The target is an MmcQ/YjbR family DNA-binding protein from Corynebacterium.

Target sequence: MMDGSGIYAVARQRAGEMLGSQAQRPFGPDWEVFKVCGKVFLLLTAVTGQEQMIVKADPEDGQALRQQYPFIVPGYHMNKKHWVSVYPHGELQQQLIEELVTDSYRLVVEKLPRAQRPIYPEVLR

Starting nanobody, numbered sequentially along the chain: QVQLQESGGGLVQAGGSLRLSCAASEHVFNSSAMGWFRQAPGKEREFVAAIRRFLNRAYYADSVKGRFTISRDNAKRTQYLQMSSLKPEDTAVYYCAAQERLGFSFRAEDFDYWGQGTQVTVSS

Computed backbone of the complex, before any changes:
Amino acid sequence: MMDGSGIYAVARQRAGEMLGSQAQRPFGPDWEVFKVCGKVFLLLTAVTGQEQMIVKADPEDGQALRQQYPFIVPGYHMNKKHWVSVYPHGELQQQLIEELVTDSYRLVVEKLPRAQRPIYPEVLR
Amino acid sequence: QVQLQESGGGLVQAGGSLRLSCAASEHVFNSSAMGWFRQAPGKEREFVAAIRRFLNRAYYADSVKGRFTISRDNAKRTQYLQMSSLKPEDTAVYYCAAQERLGFSFRAEDFDYWGQGTQVTVSS
């Protein structure tokens, strides 16, 4: 079972493992934001009344995730095409949280100028 | 005791089809990704296809796109590689593999579990 504090713990741990990841609170205490080279890849907040994580997703993957999981919805205060919100739920597994954080980081990094990217193996498409 | 076991290899004529199967133990089947690699004599092991557990998305090497299809059967804890329009260049030992935690790539070094391999031979 994954509650709100569990989402935050797993998401923070995974985000902290990403090269160049920096946690900030640029919008005050209600938002925790993780960035790589100044670009956001993870937001944590409870301003909607429930803990959530917000991550970037490929538009097709985001649509499939929202259809597959009732606890994944369009991203709160973010571009709804490219971002999803993930809420606490009994079916939410740690591995899924980790994969979503990883995918978001990868999507952000692949849009950086090549010279600025953290060094990772090339991703297959 | 056996973590990954391939089956379904064999001899097939060019243009033919073959389906490879990979049965997995429960914990290996629950890896973030499962996939297939192949190795022809004198060549390095190369990525063929992968499928993710939580996102129903498949990934293919350019050389097999449109001809091969990877899929999962959760009830049987088995992944499949359906190979169609086979060419002599597809001749190789095919390995089932699993990536416990999702990485940034599908390089062989990023996979934690490996099967023994099954030979596929495509005659001209």

All structures here are computed, and every gain or loss in binding is a prediction drawn from the modelled interface, not a measurement.

Problem: What do S32A in CDR1 and L55I in CDR2 do to the starting design?

Solution: They bring a predicted gain, and this candidate becomes the current lead. Ala32 gives up serine's hydrogen bond to target Glu99, while Ile55, like leucine, rests against target Asp61 and Leu65. The binder repositions: its Arg52 pairs with target Asp61 and leaves the like-charged target Arg106, and its Asn56 engages target Gln68. This better fit may explain the gain.

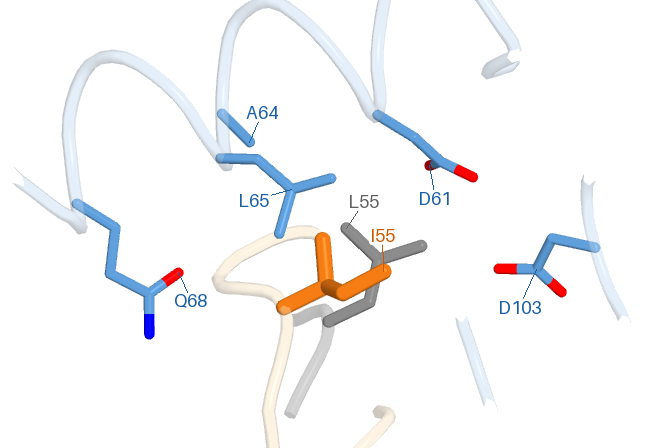
L55I near target Asp61, Leu65 and Gln68, with the old side chain gray, the new one orange and target residues blue. In every panel, a dashed line is a polar contact in that particular model; some don't hold up in repeat predictions, and the text doesn't count them.

Problem: How does the lead respond to N56G, R57G and Y59F in CDR2?

Solution: The result is a predicted loss. The binder's Arg57 forms salt bridges with target Asp58, Glu60 and Asp61, which glycine cannot replace. Phe59 lacks the hydroxyl that bonds to target Asp61, and Gly56 lets go of target Gln68. Stripping polar partners from this acidic patch is the likely cost.

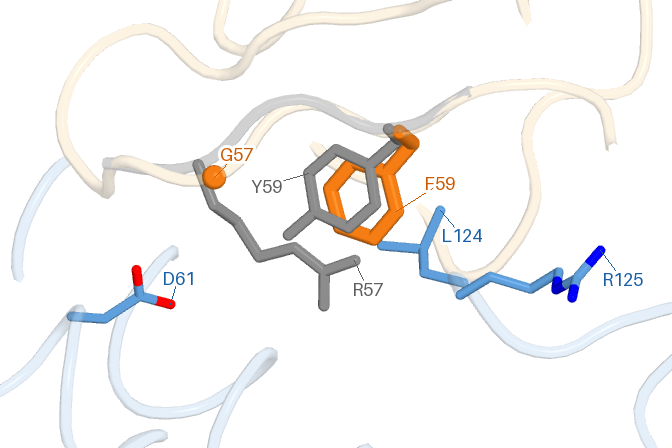
R57G and Y59F with target Asp61, Leu124 and Arg125, the old binder laid onto the new pose.

Problem: What happens with F54N and N56S in CDR2?

Solution: Predicted binding is about unchanged, so the lead stays. Asn54 loses the ring's packing against target Gln93 and Gln95, but keeps a backbone hydrogen bond to target Tyr69 and adds a hydrogen bond to target Glu99. Ser56 still bonds to target Gln68. The new polar contacts may offset the lost packing.

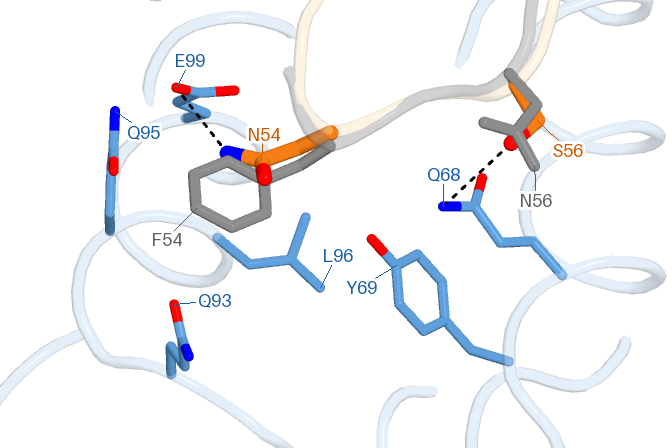
F54N and N56S among target Gln68, Tyr69, Gln95 and Glu99.

Problem: What follows from I55Y and N56P in CDR2, with R107P in CDR3?

Solution: This candidate shows a predicted loss. Tyr55 reaches further than isoleucine, to target Glu99, Leu100 and Asp103, and Pro107 removes a positive charge near target Arg125. However, Pro56 loses the backbone hydrogen bond to target Gln68, and the binder moves, separating its Arg52 from target Asp61. A bulkier, stiffer CDR2 may fit less well.

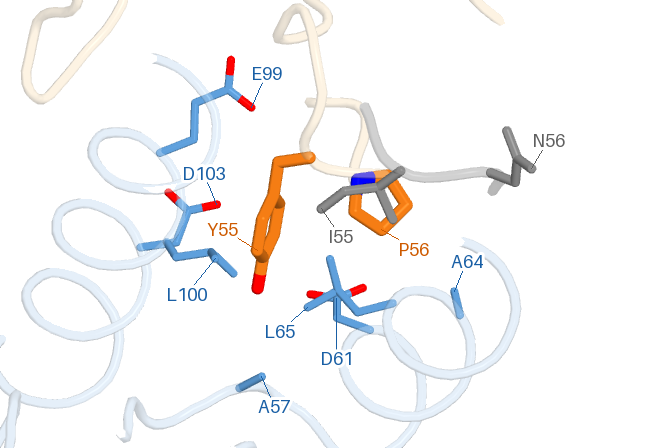
I55Y and N56P beside target Asp61, Ala64, Leu65 and Glu99.

Problem: How do A33V in CDR1 and L102F in CDR3 fare?

Solution: A predicted gain makes this the current lead. Residue 33 has no lasting target contact in either form, and Phe102 lies against target Glu99 as leucine does. The binder's Phe104 now also meets that glutamate. Snugger CDR3 packing is plausible, but neither mutation can be credited alone.

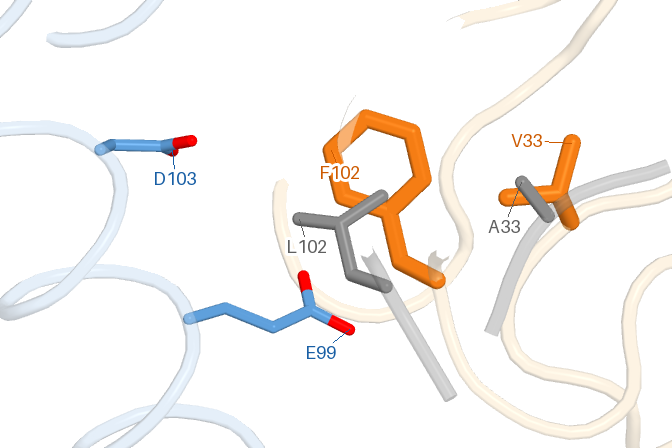
L102F and A33V with target Glu99 and Asp103.

Problem: What is the effect of Q99E, F102L and F106L in CDR3?

Solution: Together they give a predicted loss. The binder's residue 99 stays off the target, Leu102 keeps the contact with target Glu99, and Leu106 only grazes target Leu124. The binder's Phe104 loses its packing against target Glu99 and Arg106, hinting at an indirect effect on loop shape.

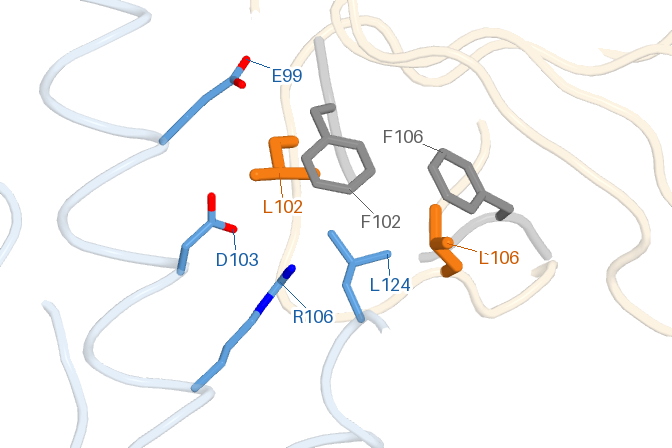
F102L and F106L near target Glu99, Arg106 and Leu124.

Problem: And what of S105G with F106L, both in CDR3?

Solution: The prediction is a loss. Neither original residue holds the target, and Gly105 merely brushes target Arg106, so direct contacts explain little. F106L is shared with the previous candidate, suggesting that the binder's Phe106 supports the loop, though it is never changed alone.

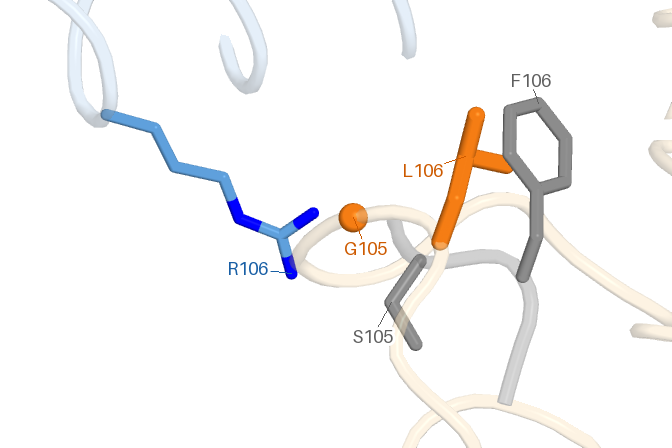
S105G and F106L with target Arg106.

Problem: How does the lead take A32S in CDR1 and D110Y in CDR3?

Solution: It suffers a predicted loss. Ser32 does not recover its hydrogen bond to target Glu99, and Tyr110, replacing an aspartate that stays off the target, only skims target Arg106. The binder settles differently, its Asn56 and Arg57 losing their packing against target Gln68 and Asp61, which may be the cost.

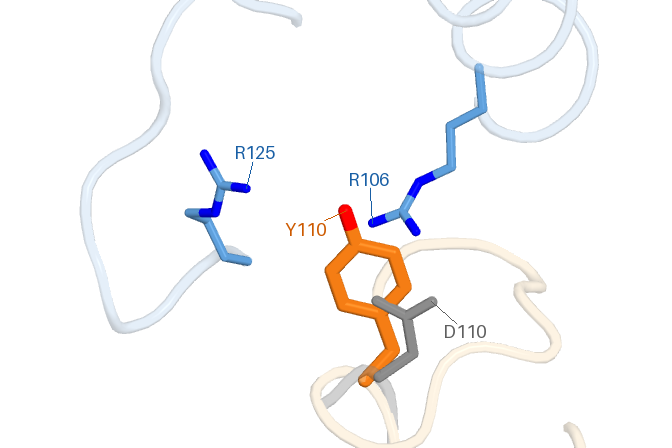
D110Y near target Arg106 and Arg125, the old binder laid onto the new pose.

Problem: What comes of F54I and Y59F in CDR2, plus F104Y in CDR3?

Solution: A large predicted loss follows. Ile54 still touches target Gln95 and Leu96 but loses the backbone bond to target Tyr69, and Phe59 cannot hydrogen-bond to target Asp61. Tyr104 slides from target Glu99 and Thr102 toward Tyr105 and Tyr120. The binder's Ile55 also leaves its site, suggesting that CDR2 has come loose.

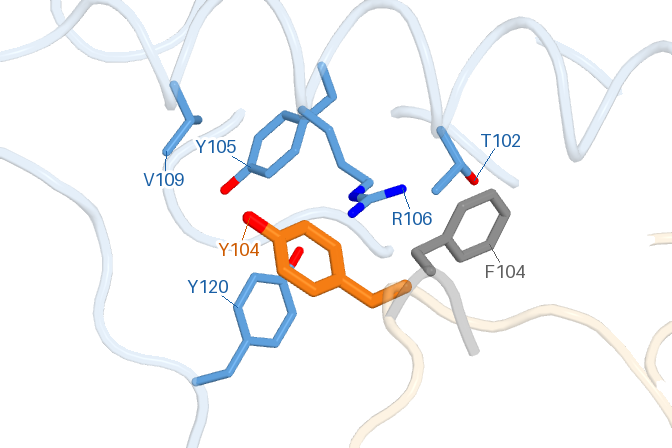
F104Y among target Thr102, Tyr105, Arg106 and Tyr120, the old binder laid onto the new pose.

Problem: What do R57S in CDR2 and D110E in CDR3 change?

Solution: The predicted loss is large. Ser57 offers a hydrogen bond to target Asp61 in place of arginine's salt bridges across the acidic patch, and the binder's Tyr59 loses its own bond to that aspartate. Residue 110 stays clear of the target, so the missing positive charge is the likelier cause.

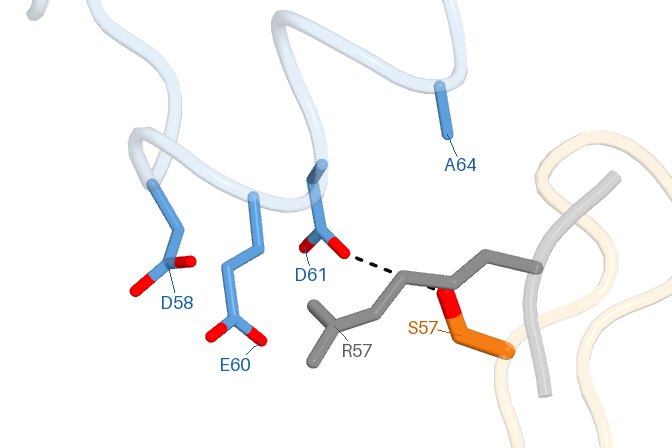
R57S facing target Asp58, Glu60 and Asp61.

Problem: How does a candidate with F54D in CDR2 and R107L in CDR3 compare?

Solution: It shows a large predicted loss, with no reliable binding arrangement to inspect. In the lead, Phe54 lies against target Gln93, Gln95 and Leu96, while the binder's Arg107 sits near the like-charged target Arg125. Since neutral asparagine is tolerated at 54, aspartate's charge near target Glu99 is a reasonable suspect.

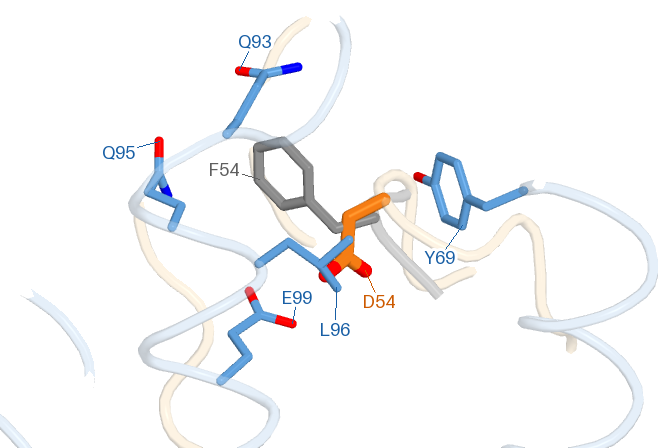
F54D with target Tyr69, Gln95, Leu96 and Glu99, the variant laid onto the earlier design's pose.

Problem: What results from I55D and R57W in CDR2?

Solution: They cause a large predicted loss, and the binder cannot be placed with confidence. Asp55 would put a negative charge where isoleucine meets target Asp61 and Leu65, and Trp57 cannot form arginine's salt bridges. Both probably suit this acidic surface poorly.

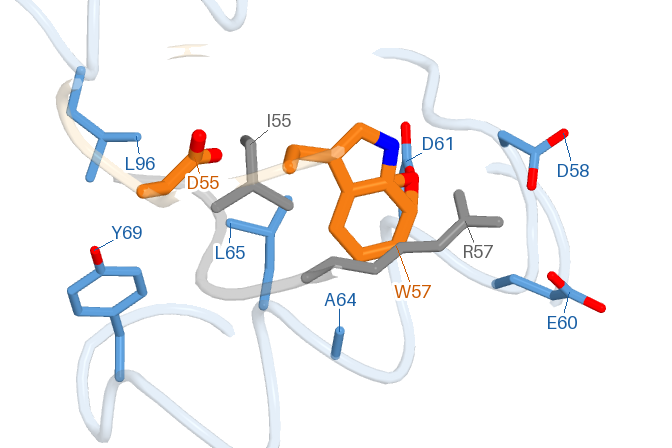
R57W and I55D near target Asp58, Glu60, Asp61 and Leu65.

Problem: How do F102G, G103F and F104Y in CDR3 play out?

Solution: Predicted binding holds level, and the lead is kept. Gly102 largely gives up packing against target Glu99, but Phe103, where glycine has no lasting contact, adds a backbone hydrogen bond to it. Tyr104 keeps the backbone bond to target Arg106 while losing other packing. The binder's Arg101 trades its salt bridge with target Glu98 for a backbone bond to target Gln95, and these exchanges seem to balance.

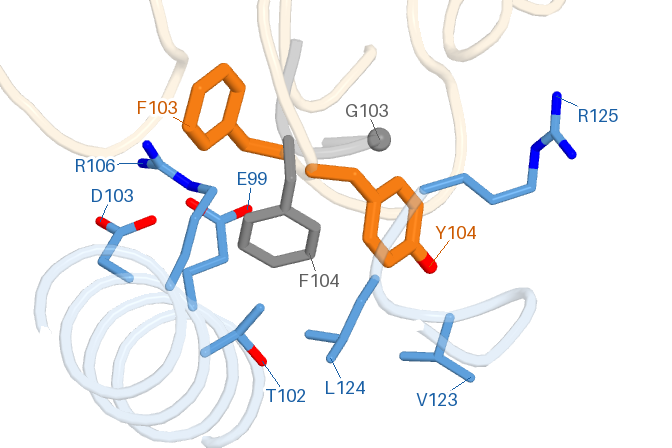
F104Y and G103F beside target Glu99, Thr102 and Arg106.

Problem: What about A32F in CDR1 with R52G in CDR2?

Solution: Here the predicted loss is large. Gly52 forfeits arginine's salt bridges with target Glu99 and Asp103, and Phe32 finds no lasting contact where alanine grazes the target. The binder also slips away from target Gln68 and Tyr69. Arg52 looks like an anchor, although the bulky Phe32 may contribute to the loss.

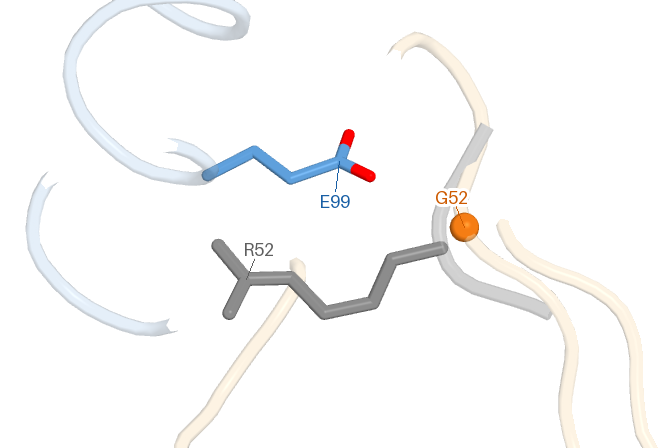
R52G with target Glu99, the old binder laid onto the new pose.

Problem: What happens when F102L, S105G and D110Y are combined in CDR3?

Solution: The combination yields a predicted gain and becomes the current lead. Leu102 touches target Thr102 as well as Glu99, Gly105 brushes target Arg106, and Tyr110 lies against target Arg125, a contact aspartate lacks. The broader packing may be responsible. Each mutation also appears in an earlier losing candidate, so their value seems to depend on context.

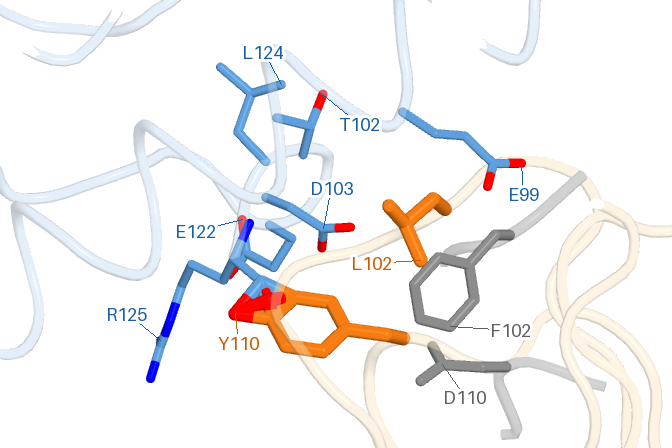
F102L and D110Y near target Glu99, Thr102 and Arg125.

Problem: How does the lead fare with F54P and Y59I in CDR2?

Solution: A large loss is predicted, and no dependable arrangement emerges. Proline would remove Phe54's broad packing and could distort the backbone that bonds to target Tyr69. Isoleucine lacks the hydroxyl that Tyr59 offers target Asp61. Either change could unseat the loop.

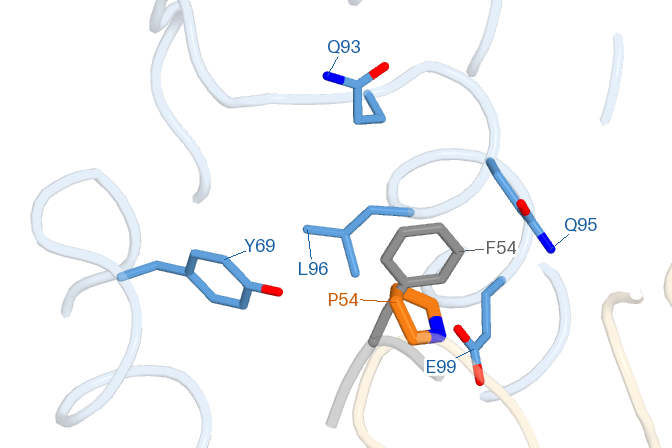
F54P among target Tyr69, Gln93, Gln95, Leu96 and Glu99.

Problem: What do Y59E in CDR2 and R101K in CDR3 do?

Solution: They produce a large predicted loss. Glu59 replaces tyrosine's hydrogen bond to target Asp61 with a like charge, which probably repels it. Lys101 escapes arginine's closeness to target Arg14 but also loses its salt bridge with target Glu98.

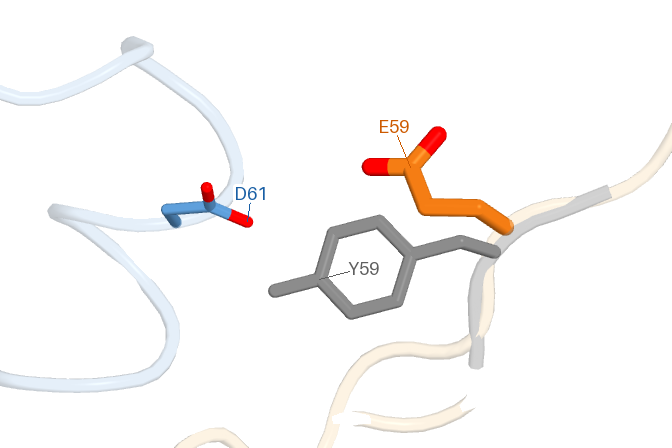
Y59E beside target Asp61.

The best design overall is the F102L, S105G and D110Y candidate, a large predicted gain over the start with a confidently modelled interface. Residue 102 is leucine again, so the net mutations are S32A, A33V, L55I, S105G and D110Y.

Final sequence: QVQLQESGGGLVQAGGSLRLSCAASEHVFNSAVMGWFRQAPGKEREFVAAIRRFINRAYYADSVKGRFTISRDNAKRTQYLQMSSLKPEDTAVYYCAAQERLGFGFRAEYFDYWGQGTQVTVSS

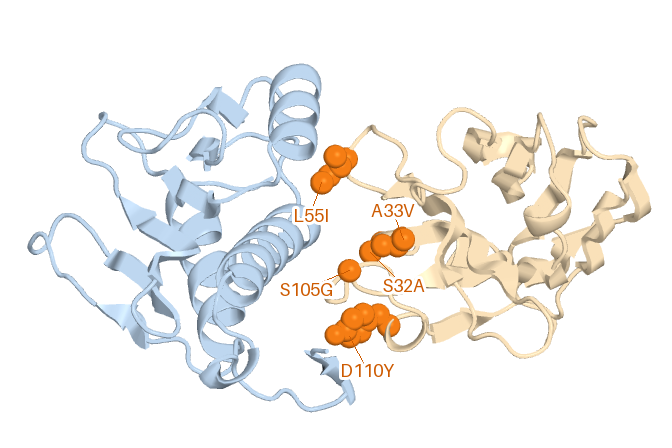
The final complex, with the target pale blue, the binder pale orange and side chains that differ from the start as orange spheres.

For this target, the predictions favor a CDR2 that complements an acidic, largely helical surface. The binder's Arg52 pairs with target Glu99 and Asp103, its Arg57 with target Asp58, Glu60 and Asp61, and its Tyr59 donates a hydrogen bond to target Asp61. Between these, binder position 54 suits phenylalanine and tolerates asparagine, 55 suits a compact hydrophobic residue against target Leu65, and 56 suits a small polar residue beside target Gln68.

In CDR3, they favor Arg101 for target Glu98 and hydrophobic packing from Leu102, Phe104 and Tyr110 across the target surface from Glu99 to Arg125. They disfavor acidic residues at binder positions 54, 55 and 59, proline at 54 or 56, and removal of Arg52, Arg57 or the Tyr59 hydroxyl. Because every candidate carries several mutations, these preferences for single positions remain inferences.